# Nanobody variants against bacterial ribosomal protein uL24

Target, the bacterial large ribosomal subunit protein uL24: MKKIRKGDKVKVIAGNDRGREGDVMRVYPNIERIIVKGVGIITRHQRPTQRQREGGIIEREGTIPLSNVLLICPECDRPTRVGFTVLETGEKLRLCKQCGQSFD

Starting nanobody, numbered sequentially along the chain: QVKLQESGGGLVQPGESLTLSCAVSVRDFSMWPMGWYRQAPGKQREMVASIKIAGKATYLDSVKGRFTVSRDNTKNTVKLQMNSLKPEDTAIYYCNADRIYYTRRENYWGQGTQVTVSS

In silico complex, binder last:
Amino acid sequence: MKKIRKGDKVKVIAGNDRGREGDVMRVYPNIERIIVKGVGIITRHQRPTQRQREGGIIEREGTIPLSNVLLICPECDRPTRVGFTVLETGEKLRLCKQCGQSFD
Amino acid sequence: QVKLQESGGGLVQPGESLTLSCAVSVRDFSMWPMGWYRQAPGKQREMVASIKIAGKATYLDSVKGRFTVSRDNTKNTVKLQMNSLKPEDTAIYYCNADRIYYTRRENYWGQGTQVTVSS
């Protein structure tokens, strides 16, 4: 069960993009890195292809460390550490440590 | 002791507006997501609007653009502004406080207030 998932809103708390917020586009759990929309922008030199005749300089989100972000709680909208809780039904939910609310 | 009390229902003509209010006596009201539900005779109770702790609102598709939910954490109230009312909006409207707080499901309902939109 992952603390941060695709579609979550996060706040960057360390690194060059500190203070920025964005939606999670992808998580790479094996290397503990993440792609966040509008964060960690890198420049790539793209070679022309048949489908995309215009080569040149392209900007896109690079990866940043998972340790550089906090989840923004969907209930209270505050940056938070994430816990887990297990209901009597056996259902496992994420827990916002700021407001105590559980969520998917 | 948790108590939810709805008010503001009544009989109106199509196209008119009503404002429902829910007075909530719960500790830490600002820490509760709130909702409005409705139930017409012979139908299941359905969610009409919800409002999260941070103020984000969600609506039933058939009421989007006509209904607005709001909360006042200083007065412990939740309001539902209902504009452009239609006969299909006729129902008993209920205020709801429902959350999963740490390991506990906590769920409370008001007694309801009748809204009738005549033809």

All structures and binding effects described here are computed predictions, not measurements.

## 1. K52Y/I53R

The CDR2 edits K52Y/I53R were predicted to weaken binding greatly. In the starting design, K52 lay against the target's E75, while I53 touched the target's C76 and Q101 and formed a backbone hydrogen bond with E75. The variant could not be placed reliably on the target, so its contacts were unknown. Removing a lysine beside an acidic residue and crowding the adjacent site with arginine may both have contributed.

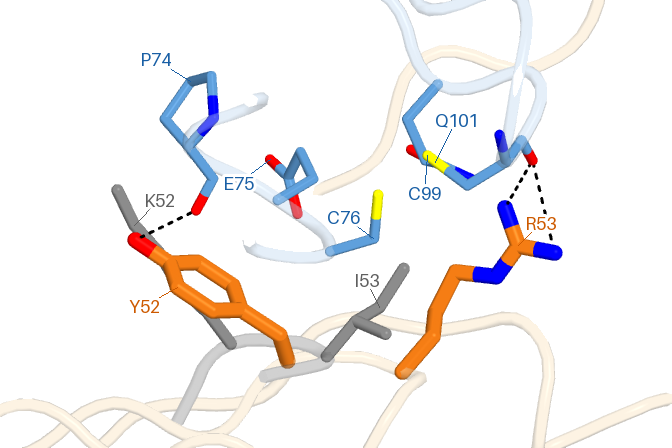
K52Y/I53R near target P74, E75, C76, C99 and Q101, with old side chains in gray, new ones in orange and target residues in blue. These views use one predicted model apiece and draw its polar contacts as dashes; the text goes by what most predictions agree on, which may be fewer bonds.

## 2. K52Y

K52Y alone was predicted to weaken binding, though less than the pair had. Again no dependable binding geometry emerged. A flexible, positively charged side chain probably suited the surface around the target's E75 better than a neutral aromatic ring. The starting sequence remained the working design.

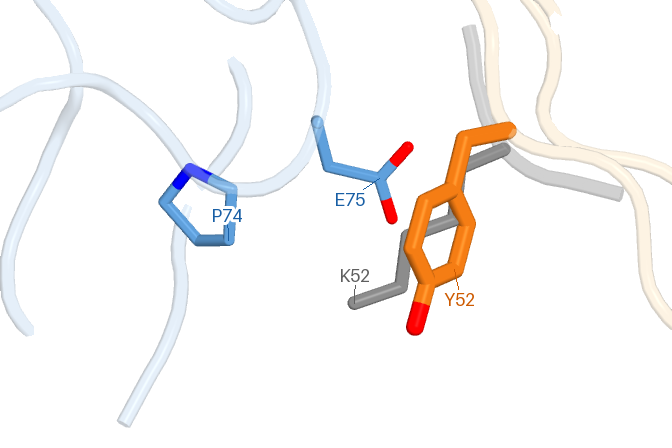
K52Y beside target P74 and E75.

## 3. A54S/Y101F/T103Y

A54S/Y101F/T103Y was predicted to strengthen binding and became the working design. In CDR2, A54 had touched the target's C76 and D77; S54 kept the C76 contact and formed a backbone hydrogen bond with E75. In CDR3, F101 rested on the target's G100 as the tyrosine had, and Y103 brushed the target's T85 to E88, where threonine had only grazed T85 and L87. The binder's Y102 lost a hydrogen bond to the target's T85. The gain could not be assigned to any one edit.

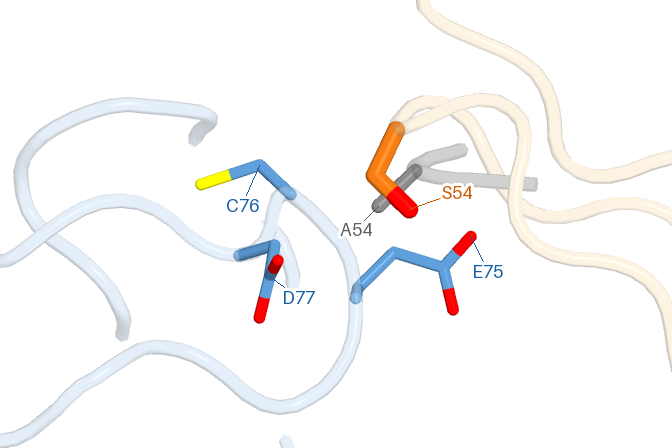
A54S beside target E75, C76 and D77.

## 4. M31L

M31L, in CDR1, was also predicted to strengthen binding. Leucine kept the backbone-mediated hydrogen bond to the target's Q101 but gave up methionine's contact with C99. The new contacts arose in CDR2: K52 formed a salt bridge with the target's D77, and S54 exchanged its backbone bond to E75 for contact and a hydrogen bond with D77. The benefit may therefore have been indirect, with the shorter side chain letting CDR2 settle against the aspartate. The edit was carried forward.

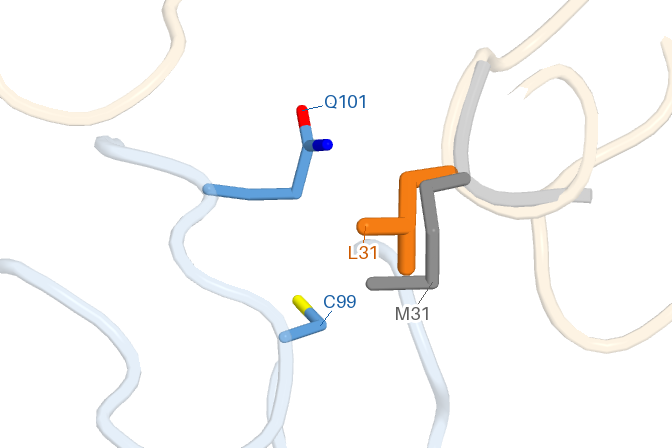
M31L near target C99 and Q101.

## 5. I53F/K56R/R99K

Combining I53F/K56R in CDR2 with R99K in CDR3 was predicted to weaken binding sharply, and left no reliable model of the complex. I53 had been nestled among the target's E75, C76, C99 and Q101, where a phenyl ring may have been too bulky. K56 had touched the target's D77 while lying near its like-charged K9, and R99 had lain against its Q101. Both of those edits preserved charge, but their effects could not be separated from that of I53F.

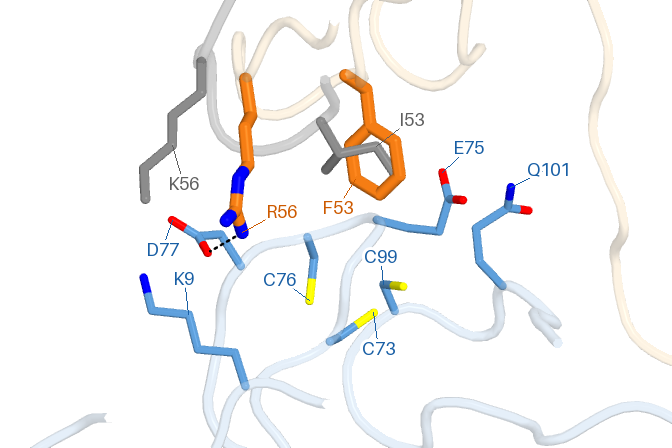
I53F/K56R among target K9, E75, C76, D77, C99 and Q101.

## 6. K56L/Y103D

With K56L/Y103D, binding was predicted to strengthen. L56 made no lasting contact with the target, so the lysine's contact with D77 disappeared along with its unfavorable proximity to K9. D103 skimmed the target's T85 to E88 much as tyrosine had. Relief of charge repulsion was a plausible explanation, though neither edit was tested alone, and the gain came despite loss of the salt bridge between binder K52 and target D77. Both edits entered the working design.

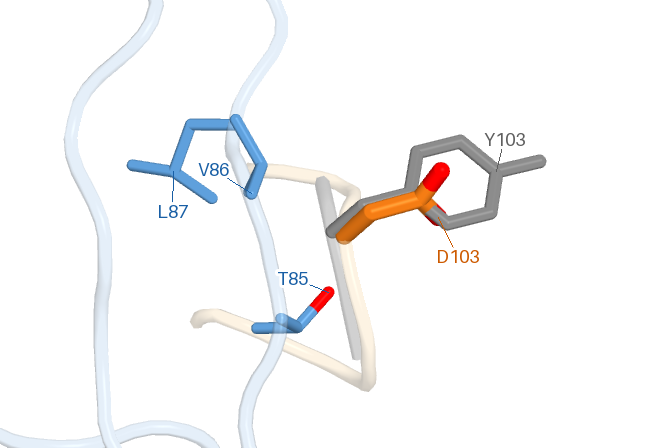
Y103D alongside target T85, V86 and L87.

## 7. L31I/R99I/F101V

A large loss of binding was predicted for L31I/R99I/F101V, which found no credible position on the target. In the working design, L31 and R99 engaged the target's Q101, and F101 covered its G100. All three replacements were branched at the beta carbon, which can restrict loop conformation, and those in CDR3 also shortened side chains that had reached the target. Either effect could have contributed.

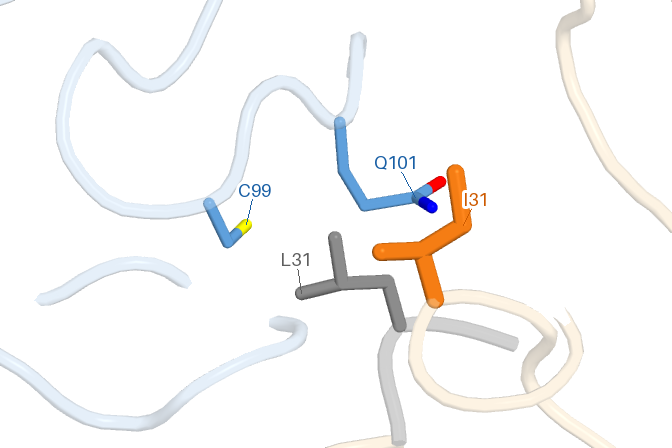
L31I near target C99 and Q101.

## 8. L56F/D98N

L56F/D98N was predicted to strengthen binding and was adopted into the working design. F56 made glancing contact with the target's D77, which leucine had not steadily reached. Position 98, in CDR3, had no persistent target contact as either aspartate or asparagine. Elsewhere, binder K52 recovered its salt bridge with target D77, and binder R105 came to rest on target L87. The edits may have helped position the loops, or removing a negative charge may have suited this locally acidic surface.

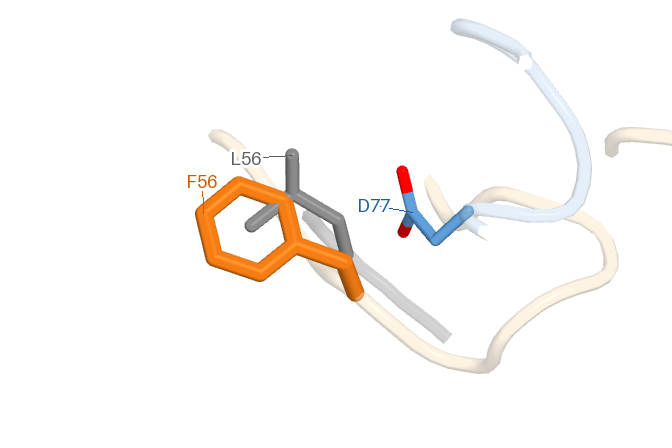
L56F beside target D77.

## 9. I53H

The single edit I53H was predicted to weaken binding substantially. Isoleucine had contacted the target's E75, C76 and C99, whereas histidine retained only C76. Its CDR2 neighbors were disturbed too: K52 lost both its E75 contact and its D77 salt bridge, and S54 left C76. A new contact between binder I100 and target L87 did not compensate. Together with the earlier arginine and phenylalanine variants, this suggested that position 53 needed a compact aliphatic side chain.

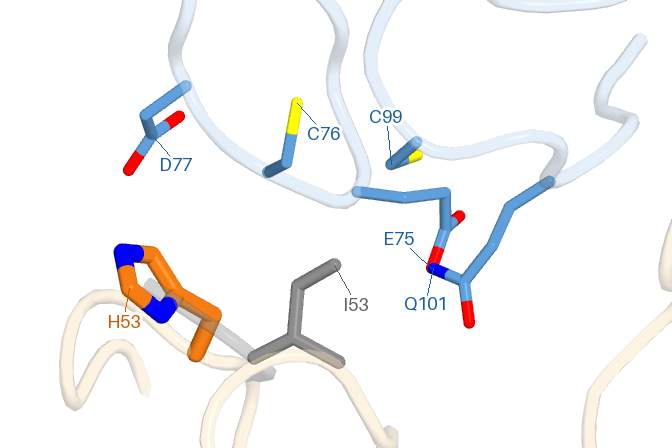
I53H among target E75, C76, D77, C99 and Q101.

## 10. I100F/R105P

For the CDR3 pair I100F/R105P, binding was predicted to weaken markedly. F100 preserved isoleucine's backbone hydrogen bond with the target's S102 and its contact with L93, but traded packing against S102 for packing against L87. R105 had lain on the target's L87 and formed a salt bridge with E91; proline did neither. Binder L31 also lost its hydrogen bond to target Q101. Removal of the arginine was a likely contributor, although the phenylalanine may have shared responsibility.

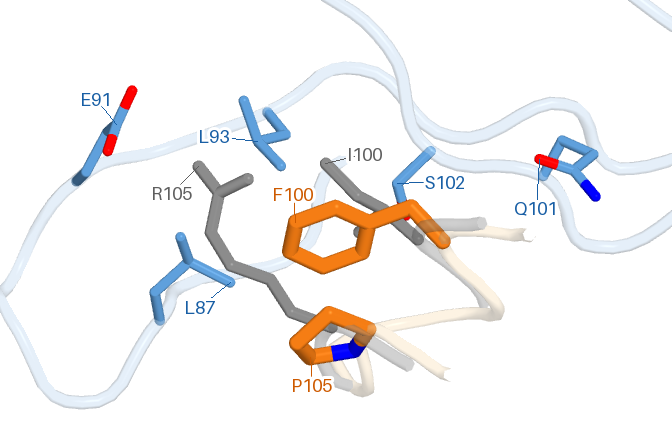
I100F/R105P near target L87, E91, L93, Q101 and S102.

## 11. Y102S

Y102S, also in CDR3, was predicted to weaken binding. The serine kept the backbone-mediated hydrogen bonds to the target's G100 and S102, but lost the tyrosine's packing against L95 and G100. Binder K52 and I53 also lost contact with target E75. Because the hydrogen bonds at the edited position survived, the result suggested that the large ring mattered in its own right, probably by covering the hydrophobic L95.

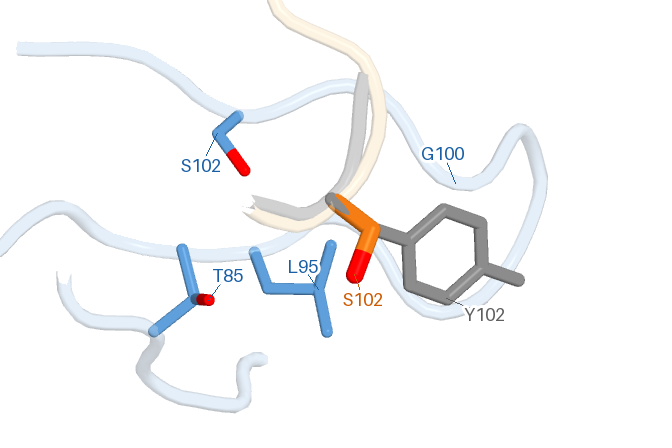
Y102S near target T85, L95, G100 and S102.

## 12. L31V/S54F/Y102N

L31V/S54F/Y102N was predicted to weaken binding severely, and the modelled complex was too uncertain for contacts to be assigned. The edits shortened the CDR1 residue bonded to the target's Q101, replaced the small CDR2 serine bonded to D77 with a bulky ring, and removed the CDR3 tyrosine that covered L95. The last change resembled Y102S, but the share of each edit remained unknown.

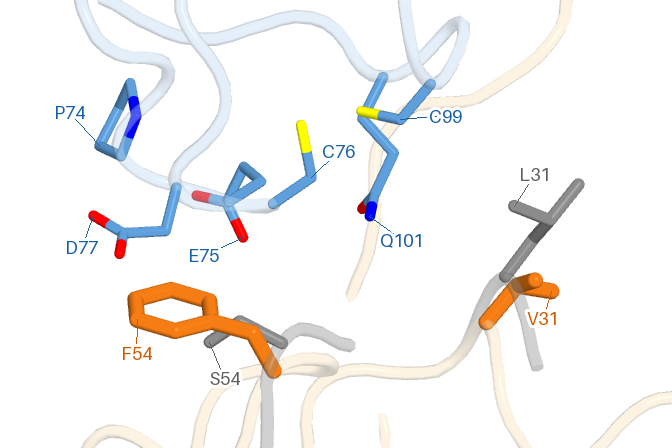
L31V/S54F near target E75, C76, D77, C99 and Q101.

## 13. S54N/F101I

Much weaker binding was predicted for S54N/F101I. N54 still touched the target's C76 and D77 but lacked serine's hydrogen bond to D77, while I101 stayed against the target's G100. The salt bridge from binder K52 to target D77 was lost, as were the contacts of binder R105 with target L87 and E91. Modest local changes thus appeared to unsettle both CDR2 and CDR3, and either edit could have been the cause.

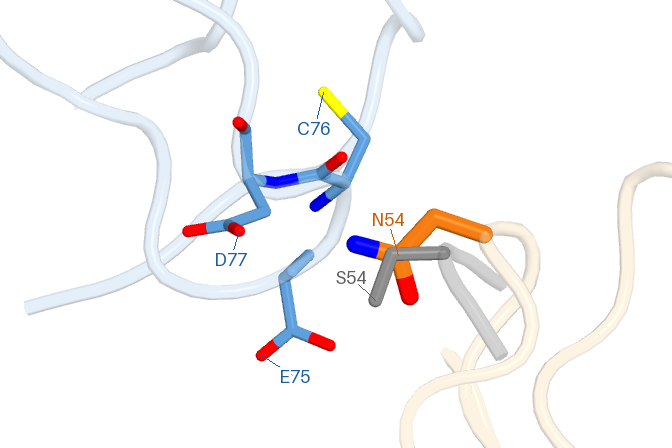
S54N beside target E75, C76 and D77.

## 14. F101Y/D103I

F101Y/D103I was predicted to weaken binding considerably. Y101 lay on the target's G100 just as phenylalanine had. Where D103 had only skirted the target's T85 to E88, I103 formed a backbone hydrogen bond with E88, and binder I100 gained contact with target L87. These contacts did not explain the loss, and they showed that an added hydrogen bond did not guarantee a better prediction.

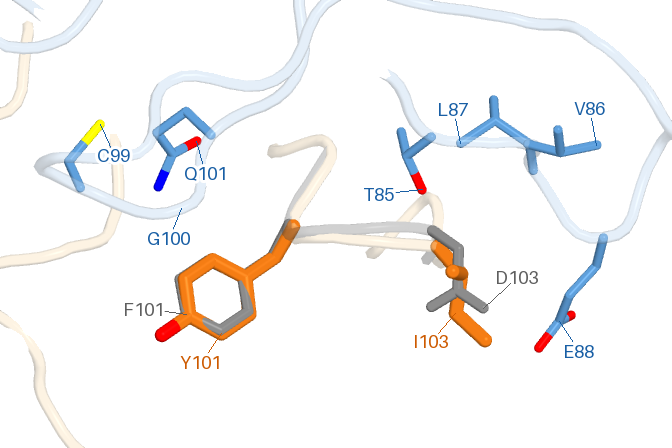
F101Y/D103I near target T85 to E88 and C99 to Q101.

## 15. P33S/D103P

The variant P33S/D103P was predicted to weaken binding. In CDR1, proline had grazed the target's E75 and Q101, and S33 formed a hydrogen bond to E75. P103 made a backbone bond with the target's E88, while binder I100, F101 and R104 gained contacts with target L87, Q101 and E88, respectively. However, binder Y102 lost its packing against target L95 and G100 and its backbone bond with G100. The rigid proline may have pulled the adjacent tyrosine out of place.

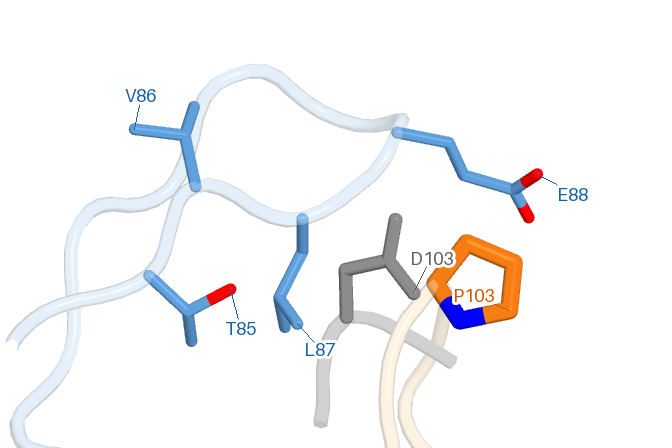
D103P alongside target T85, V86, L87 and E88.

## 16. S54A/D103P

Pairing S54A with D103P was predicted to weaken binding by a wide margin. A54 touched the target's C76 but no longer engaged D77, and binder K52 lost its salt bridge to that aspartate. P103 again bonded to the backbone of the target's E88, and binder Y102 again lost its L95 contact and G100 backbone bond, supporting the inference that proline displaced it. Added contacts of binder P33 and F101 with target Q101, and of binder I100 with target L87, did not offset the losses.

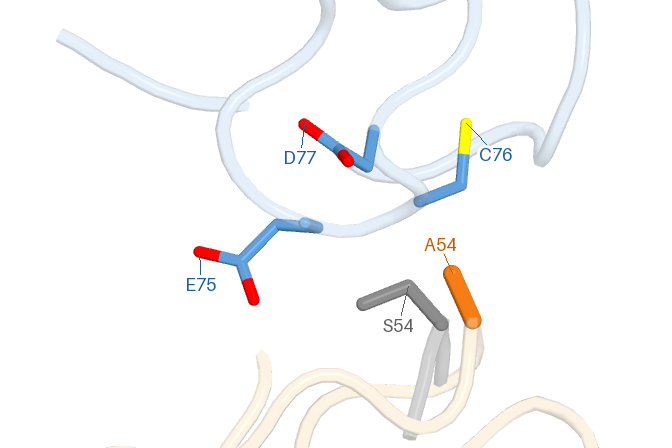
S54A beside target E75, C76 and D77.

## 17. F101W/R105S

F101W/R105S was predicted to weaken binding. The larger W101 reached the target's C99 as well as G100, but S105 lost the arginine's contacts with L87 and E91. Binder K52 and S54 both let go of target D77, with S54 returning to a backbone bond with E75, and binder P33 gained contact with target Q101. As with I100F/R105P, the result was consistent with a useful role for R105 but did not isolate it.

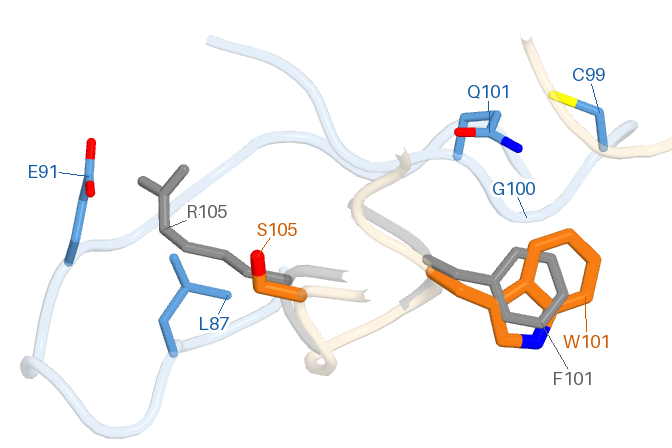
F101W/R105S near target L87, E91, C99, G100 and Q101.

## 18. S30G

S30G was predicted to leave binding essentially unchanged. Neither serine nor glycine at this CDR1 position made sustained contact with the target, which probably explained the tolerance. The working design kept its serine.

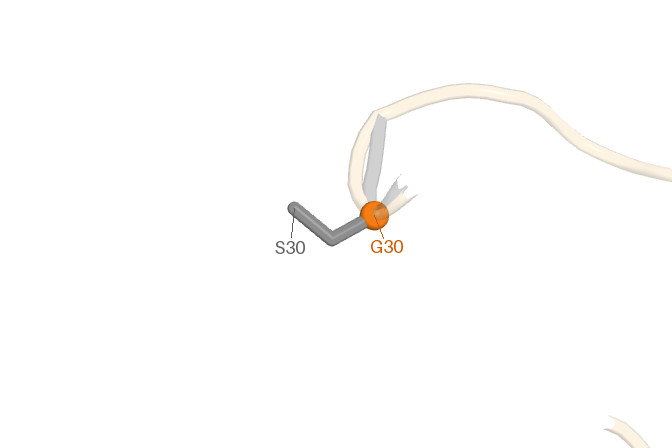
S30G, with no target residue close enough to be drawn.

## The best design and what the target favors

The best design was the one reached in variant 8, which differed from the start by M31L/A54S/K56F/D98N/Y101F/T103D. It was predicted to bind far more strongly than the starting nanobody, and its interface was modelled with confidence.

Final sequence: QVKLQESGGGLVQPGESLTLSCAVSVRDFSLWPMGWYRQAPGKQREMVASIKISGFATYLDSVKGRFTVSRDNTKNTVKLQMNSLKPEDTAIYYCNANRIFYDRRENYWGQGTQVTVSS

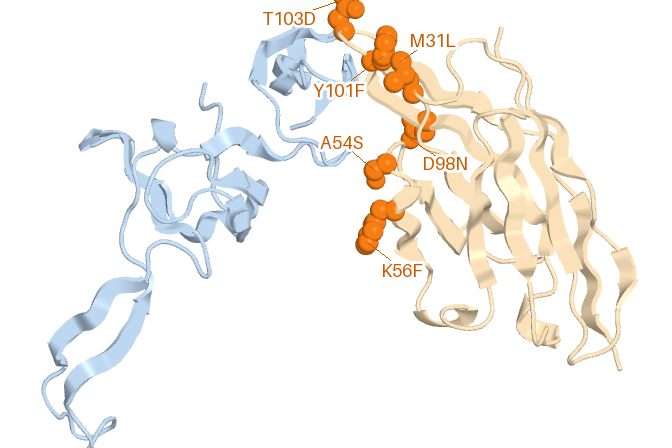
The whole final complex, with the target in pale blue, the binder in pale orange and side chains that differ from the start as orange spheres.

At the target's P74 to D77 loop, the predictions favored three complementary CDR2 side chains. A lysine at 52 paired with D77, lay against E75 and hydrogen-bonded to the P74 backbone. A compact aliphatic residue at 53 fitted among E75, C76 and C99, and a small hydroxyl-bearing residue at 54 bonded to D77. Nearby, the better designs had a neutral residue at 56, close to the target's K9, and leucine at 31, whose backbone bonded to the target's Q101.

Along the target's G100 to S102 strand, the predictions favored CDR3 backbone hydrogen bonds from positions 100 and 102, supported by hydrophobic packing: isoleucine at 100 on L93, phenylalanine at 101 on G100 and tyrosine at 102 on L95. Arginines completed the interface, at 99 against the target's Q101 and at 105 against its L87 and E91. Of these CDR3 preferences, only the tyrosine was tested by a single edit.

The clearest changes to avoid, according to the predictions, were tyrosine at 52, histidine at 53 and serine at 102. Evidence from combined edits also argued against bulky residues at 53 or 54, beta-branched residues at 31 or 101, proline at 103 and loss of the arginine at 105. Extra contacts with the target's L87 or E88 were not enough to improve predicted binding when the central CDR2 and CDR3 contacts gave way.